An aspartate sits in a short loop between two strands of the target, a DUF3006 domain-containing protein from Eubacteriales. It is a charged landmark with a glycine next door and nonpolar side chains on either flank, and the antibody Fv we start from reaches it with its heavy-chain CDR3.

Target sequence: MRGTVDRIENGIAVVETDDGMQEFAAVDGLCDGDVVEIADGVIVAIDRAEAEARRARMQARLDRMLKKKKT

Starting Fv: VH: DVKLVESGGGLVKPGGSLKLSCAASGFTFSSYSMSWVRQTPEKRLEWVAIITRDGNNKYYSDSVKGRFTISRDNAKNTLYLQMSSLKSEDTAMYYCTRSLDEYKKKPRKKYWGQGTSVTVSS VL: DIQMTQSPASLSASVGETVTITCRASGNINSKLAWYQQKQGKSPQLLVYNANKLLDGVPSRFSGSGSGTQYSLKINSLQPEDFGSYYCQHHFSLPPTFGGGTKLEIK

Predicted starting complex, target first:
Amino acid sequence: MRGTVDRIENGIAVVETDDGMQEFAAVDGLCDGDVVEIADGVIVAIDRAEAEARRARMQARLDRMLKKKKT
Amino acid sequence: DVKLVESGGGLVKPGGSLKLSCAASGFTFSSYSMSWVRQTPEKRLEWVAIITRDGNNKYYSDSVKGRFTISRDNAKNTLYLQMSSLKSEDTAMYYCTRSLDEYKKKPRKKYWGQGTSVTVSS
Amino acid sequence: DIQMTQSPASLSASVGETVTITCRASGNINSKLAWYQQKQGKSPQLLVYNANKLLDGVPSRFSGSGSGTQYSLKINSLQPEDFGSYYCQHHFSLPPTFGGGTKLEIK
């Protein structure tokens, strides 16, 4: 299962999944906005490439909005 | 009809090697992380290893790290465990397991194979 | 690593009795605890996950409880098919370690 880290509090990652927000133990190096793979209730991978791609898409949307305001 | 069938177990001397296989059917194999769990003659259950669905991340218990290699071939729907430098403590029934269908609202079943027996003895 | 201490190691009980099996974790596992049943000659079968969530098809006489480091499985009104071995396992972090097991035998 994949999800996106919404926030990390007291060693607990709150992850947005297709079935809503769920909690998992944070792993070393985990950051807000990271895309994670979950197996049997445990974070087993951080997908840095997908996290960067999602951030780039969001930044491009923001940049288009800012250009419309200038224009 | 999810099915997991382990094979490749047997009797081996200490220091030997053995490769276990787990044939999967009845589900999209490449969509699931897979694990090996073993049960000792004393009936203790021990997690051995996990591999992510794409095969890019692998994790091992401290007792097998450096000696065992988990791998998968998604084209053949098969999970593997390469065991090297075997010790008497590795004597166990080896089960392959499929990850639970994540913490979805109502997970239905955790799937296990029937196991394959490994005996490490002089 | 988080270690699971399960008790008792063995238990004799009669059909119709209520039994309780306990697990203690060496650190907080945030209710990420599973219970497995294993019948003679079979692979383990998952009964409970997240401490108190029964899988579909598990009889309601089974119940899981606990939080933090202390967890229990209760079996009300034992049936003949309930005899076998029971294991807890945390699923909070890697490695997801098992308890030592409880053998439940007919008295």

The structures and effects described here come from computation, so they are plausible predictions that no experiment has checked. Residues are numbered sequentially along each chain, rather than by an antibody scheme. Antibody residues carry a VH or VL label.

That aspartate is target D40. At the start, it forms a salt bridge with VH K110 and a hydrogen bond with the backbone of VH L100. Nearby, VH T52 and VH Y59 rest against target V44, VL L94 covers target V42, and VL F92 lies across target I12 and A25. Each design is compared with the template, meaning the best design so far.

## Design 1: VL N30M

VL N30M is predicted to be neutral. This CDR-L1 asparagine only grazes target I12 and E23, whereas methionine settles against I12, and VH E102 gains a hydrogen bond to the backbone of target D40. The added contacts bring no clear advantage, and the template stays.

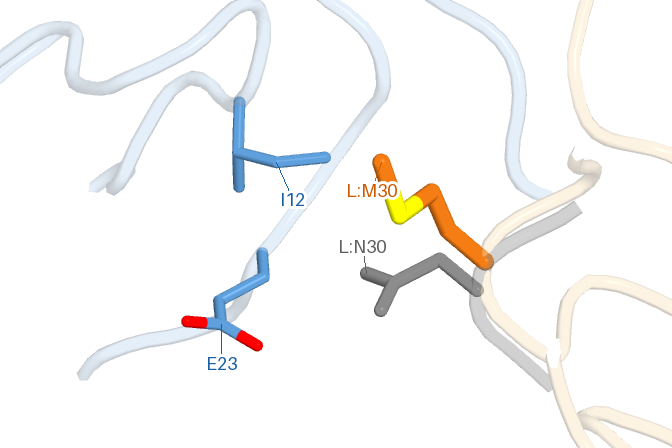
VL N30M beside target I12 and E23, with the old side chain in gray, the new one in orange and target residues in blue. Only one of the repeated predictions is pictured each time, with dashes for its possible hydrogen bonds; the description keeps to bonds found in a majority of the models.

## Design 2: VH E102Y

VH E102Y is expected to help. The CDR-H3 glutamate hardly reaches target D40, while tyrosine lies against both D40 and G41. VH L100 also gains a backbone-to-backbone hydrogen bond with D40.

A likely explanation is that the mutation removes a negative charge near an acidic residue and supplies a flat ring, which can approach closely where glycine leaves the backbone exposed. This design becomes the template.

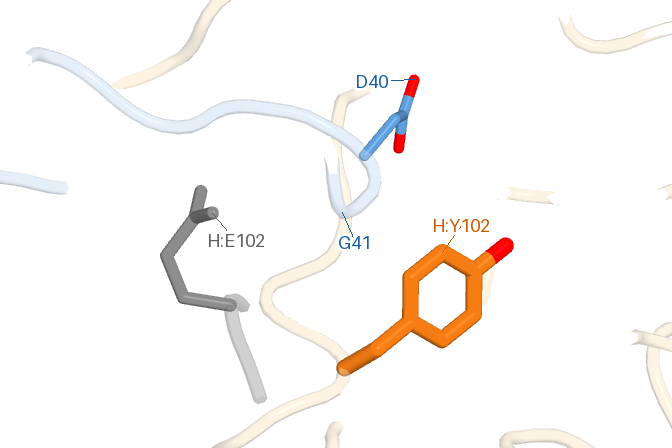
VH E102Y with target D40 and G41, the old binder laid onto the new pose.

## Design 3: VL F92W

The predicted effect of VL F92W is neutral. Phenylalanine in CDR-L3 already covers target I12 and A25, and tryptophan extends that coverage to F24. The patch seems to have room for a larger ring without needing one, so we keep the template.

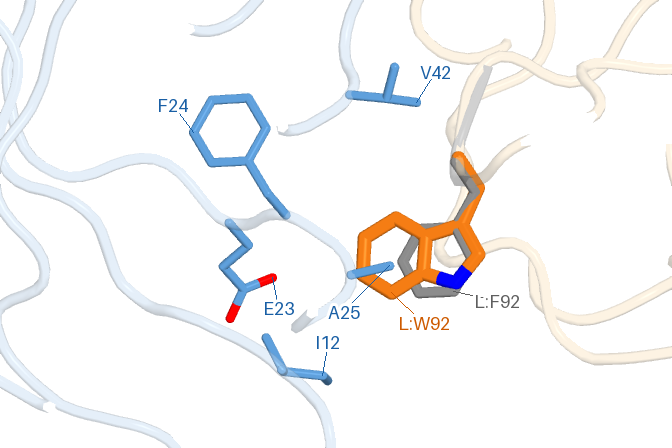
VL F92W near target I12, E23, F24, A25 and V42.

## Design 4: VL P96F

VL P96F is expected to hurt. The CDR-L3 proline makes no consistent contact, and phenylalanine reaches target D40 and V42. However, VH S99 loses touch with target A39, and VH L100 loses its backbone-to-backbone bond with D40. In this setting the ring may disturb the seating of CDR-H3, costing more than it adds. The mutation is set aside.

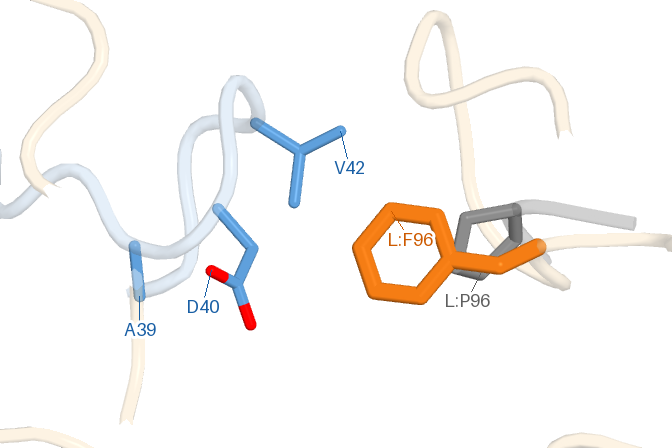
VL P96F with target A39, D40 and V42.

## Design 5: VL F92I

VL F92I is predicted to be deleterious. Isoleucine holds on to target A25 but gives up I12, and a hydrogen bond that VL N30 makes to target E23 in the template disappears. A short, branched side chain probably cannot span the patch as a ring does, even though both are hydrophobic. The phenylalanine stays.

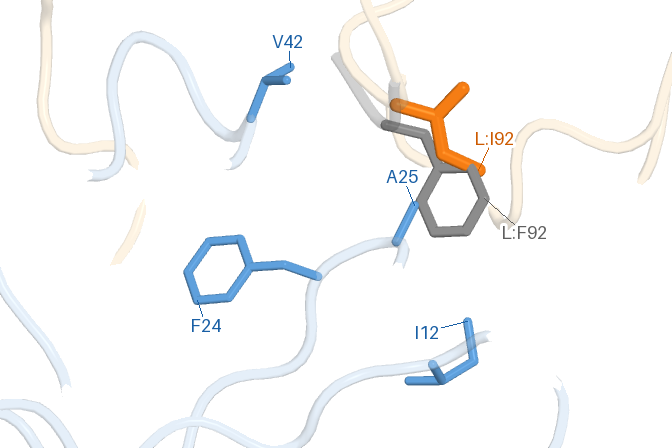
VL F92I near target I12, F24, A25 and V42.

## Design 6: VH S99K

For VH S99K, the predicted effect is strongly negative. Serine at the base of CDR-H3 sits against target A39; with lysine, the complex can no longer be modelled reliably. A positive charge might look attractive near target D40, but there is probably too little room for a long side chain. The template is unchanged.

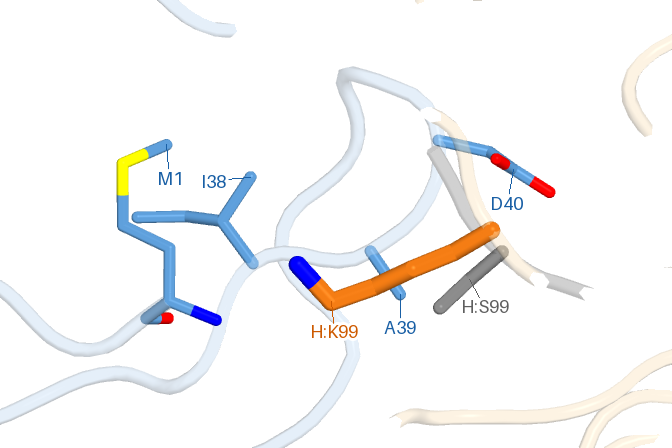
VH S99K with target M1, I38, A39 and D40.

## Design 7: VH N56Q + VH S99Y + VL N30H

VH N56Q + VH S99Y + VL N30H is expected to hurt badly. In the template, VH N56 has no lasting contact, VH S99 touches target A39 and VL N30 hydrogen bonds to target E23. The variant has no trustworthy binding mode and is dropped. Crowding at VH 99 would fit the lysine result, although the three mutations cannot be separated here.

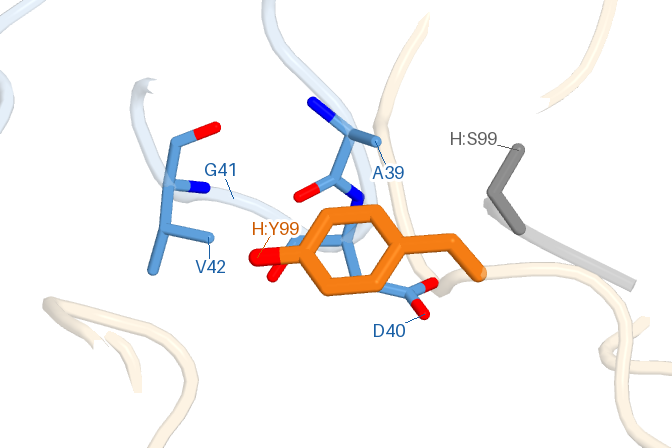
VH S99Y near target A39, D40, G41 and V42, with the variant laid onto the earlier design's pose.

## Design 8: VH Y59L

VH Y59L is predicted to be highly deleterious. This CDR-H2 tyrosine both leans on target V44 and hydrogen bonds to its backbone. Leucine is shorter and has no hydroxyl, and the Fv's placement becomes uncertain. The site may need the ring, the hydrogen bond or both, so the tyrosine stays.

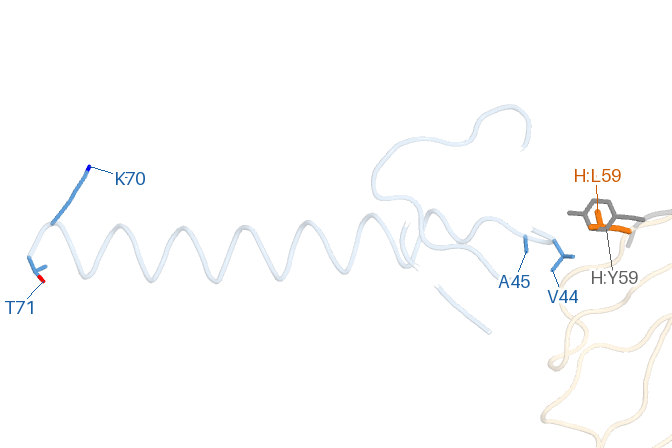
VH Y59L with target V44, A45, K70 and T71.

## Design 9: VH Y103H + VL S93Q + VL P96F

The predicted effect of VH Y103H + VL S93Q + VL P96F is positive. In the template, VH Y103 lies against target M1, Q22, F24 and I38; the smaller histidine retains all but I38. VL Q93, like the serine before it, only brushes target A25 and V42.

VL F96 again reaches target D40 and V42, this time without the CDR-H3 losses seen in design 4. Perhaps the histidine lets that loop accommodate it, but no single mutation can take the credit. All three enter the template.

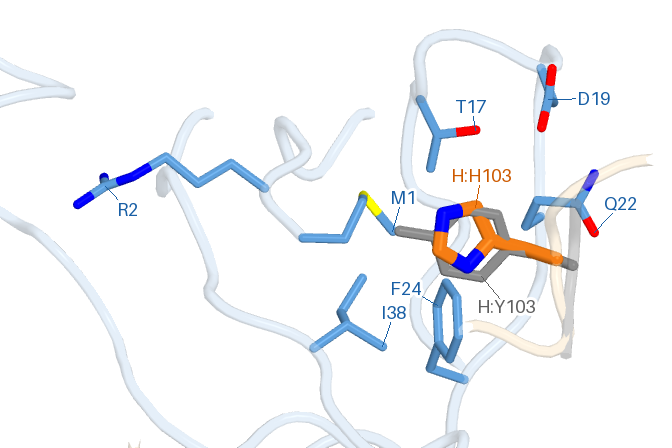
VH Y103H among target residues including M1, Q22, F24 and I38.

## Design 10: VH T52L + VH Y102L + VL F92Y

VH T52L + VH Y102L + VL F92Y is expected to hurt substantially. It alters the contacts of VH T52 with target V44, VH Y102 with target D40 and G41, and VL F92 with target I12 and A25. No dependable complex emerges, and the template stands. Losing the ring that helped in design 2 is one possible cause, though extra bulk at VH 52 or a hydroxyl at VL 92 could also matter.

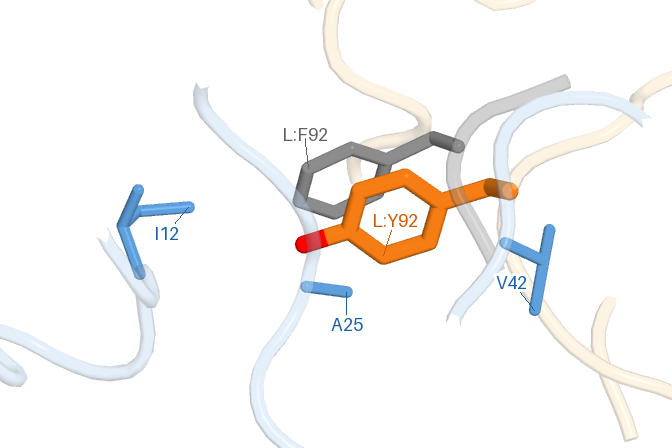
VL F92Y near target I12, A25 and V42.

## Design 11: VH D101N + VL L94E + VL F96L

The prediction for VH D101N + VL L94E + VL F96L is strongly negative. VH D101 rests on target M1 in the template, while VL L94 and VL F96 share target V42, the latter also touching D40. The variant cannot be placed with confidence and is discarded. Glutamate looks poorly suited to a valine surface near an aspartate, but its effect is not isolated.

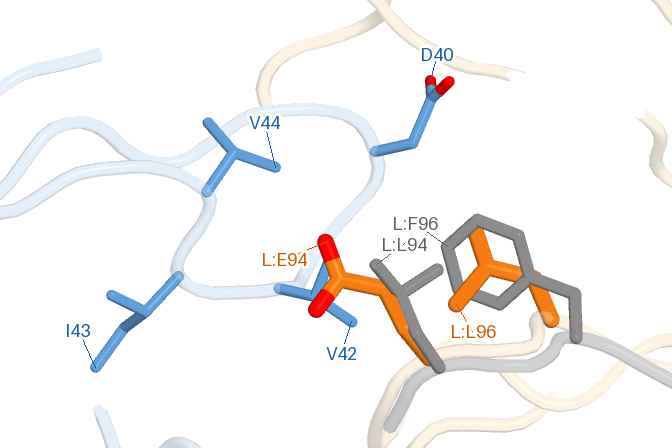
VL F96L and VL L94E with target D40, V42, I43 and V44.

## Design 12: VH I50A + VH L100P + VH K110L

VH I50A + VH L100P + VH K110L is predicted to be severely deleterious. VH I50 only skims target A39, D40 and V44, but the other two residues hold D40 directly. Proline lacks the backbone NH that VH L100 can donate, and leucine cannot replace the salt bridge of VH K110. Weakening both holds could explain why the model finds no convincing arrangement. None of these mutations is kept.

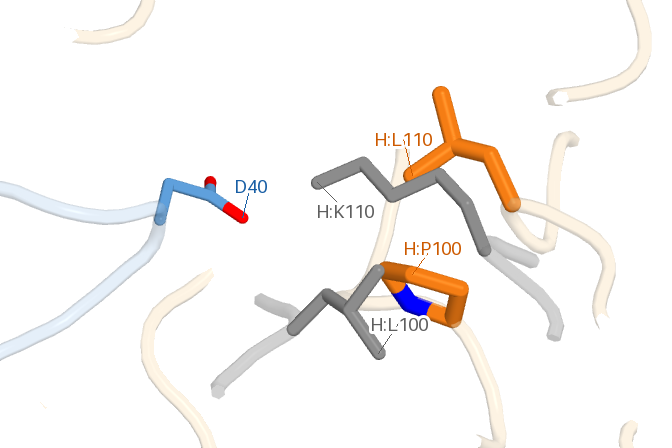
VH L100P and VH K110L beside target D40, with the variant laid onto the earlier design's pose.

## Design 13: VL F92W

On the current template, VL F92W is again predicted to be neutral. Tryptophan adds target F24 to the I12 and A25 contacts, while VL K32 loses its hydrogen bond to the backbone of target E23. Gain and loss may offset each other, and the template does not change.

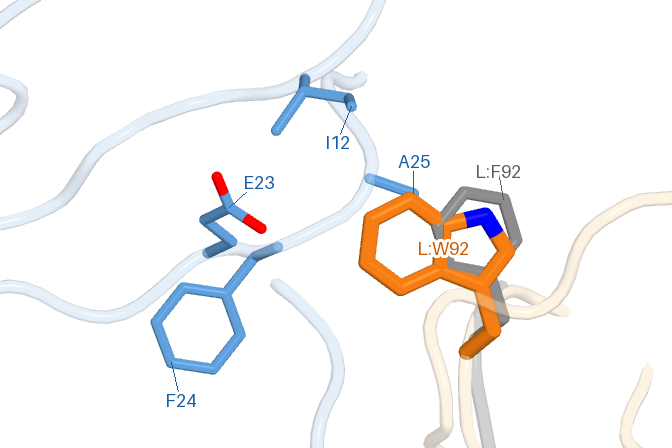
VL F92W with target I12, E23, F24 and A25.

## Design 14: VH L100T + VH K104D + VL N30H + VL F92W

VH L100T + VH K104D + VL N30H + VL F92W is predicted to be beneficial. VH T100 preserves the hydrogen bonds to target D40, as makes sense for bonds formed by the backbone. VL H30 trades the bond to target E23 for contact with I12, and VL W92 covers target I12, F24 and A25.

The tip of CDR-H3 changes partners. VH H103 leaves target M1, Q22 and F24 to hydrogen bond with D18 and D19, and VH D101 gains a bond to the backbone of target M1. Where VH K104 scarcely met target D19, the new aspartate bonds to it through its own backbone, despite bringing like charges together. These polar contacts may outweigh the repulsion, but the gain belongs to the set, which becomes the template.

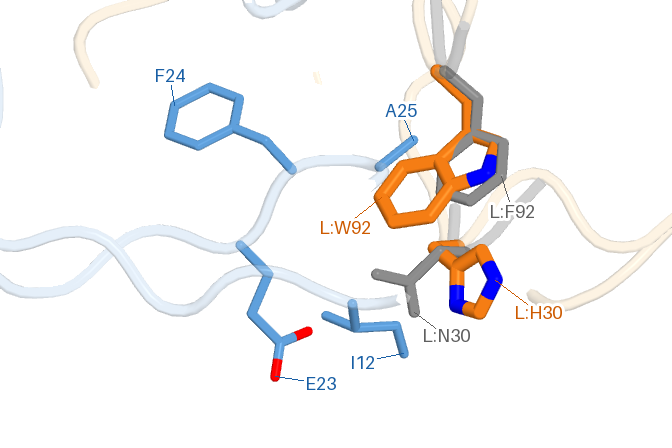
VL F92W and VL N30H near target I12, E23, F24 and A25.

## Design 15: VH S35E + VL H30R + VL L94F

VH S35E + VL H30R + VL L94F is expected to hurt considerably. VH S35 lies at the fringe of target D40, VL H30 touches target I12 and VL L94 covers target V42. The variant's binding geometry is unresolved, so we keep the template. Possible causes include an acid close to D40, a charge against I12 and a ring crowding V42.

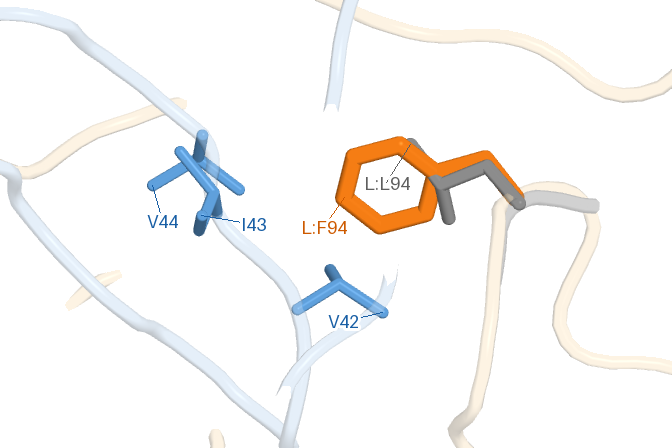
VL L94F near target V42, I43 and V44, with the variant laid onto the earlier design's pose.

## Design 16: VH N57S + VH S99D + VH D101S + VL L94Y

For VH N57S + VH S99D + VH D101S + VL L94Y, the predicted effect is large and negative. VH N57 has only glancing contact with target V44 and A45. The others are more engaged: VH S99 with target A39, VH D101 with target M1 and VL L94 with target V42. No credible complex is predicted, and the variant is dropped. It again enlarges VH 99 and replaces the VL 94 leucine, though the cause cannot be assigned.

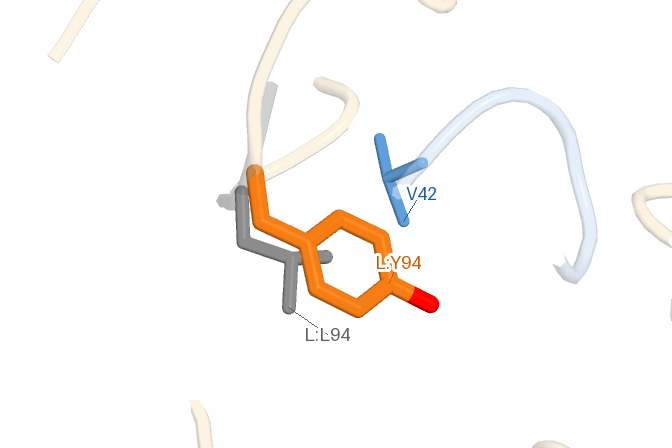
VL L94Y beside target V42, with the variant laid onto the earlier design's pose.

## What the predictions favor

Design 14 is the best overall, with a confidently modelled interface and a large predicted improvement over the start. It carries VH L100T + E102Y + Y103H + K104D and VL N30H + F92W + S93Q + P96F.

Final Fv: VH: DVKLVESGGGLVKPGGSLKLSCAASGFTFSSYSMSWVRQTPEKRLEWVAIITRDGNNKYYSDSVKGRFTISRDNAKNTLYLQMSSLKSEDTAMYYCTRSTDYHDKKPRKKYWGQGTSVTVSS VL: DIQMTQSPASLSASVGETVTITCRASGNIHSKLAWYQQKQGKSPQLLVYNANKLLDGVPSRFSGSGSGTQYSLKINSLQPEDFGSYYCQHHWQLPFTFGGGTKLEIK

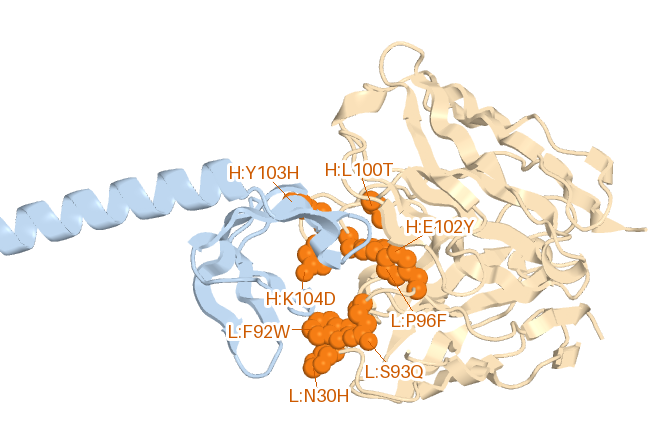
The final complex, with the target in pale blue, the binder in pale orange and side chains that differ from the start as orange spheres.

The predictions favor a close hold on the target's D40 loop: a small serine at VH 99 against A39, a backbone free to hydrogen bond at VH 100, tyrosine at VH 102 over D40 and G41, and lysine at VH 110 for the salt bridge. The best design also offers polar partners to target M1, D18 and D19 from the CDR-H3 tip.

On the flanking strands, they favor tyrosine at VH 59 against target V44 and phenylalanine or tryptophan at VL 92 across target I12 and A25. Leucine at VL 94 looks a sensible choice for target V42, although it was only ever replaced alongside other mutations. Phenylalanine at VL 96 can join it, depending on the surrounding sequence.

The clearest things to avoid are a long side chain at VH 99 and aliphatic replacements for the rings at VH 59 and VL 92. On evidence from combinations alone, the predictions also discourage proline at VH 100, losing the VH 110 charge and placing acids at VH 35 or VL 94, near the target's D40 loop.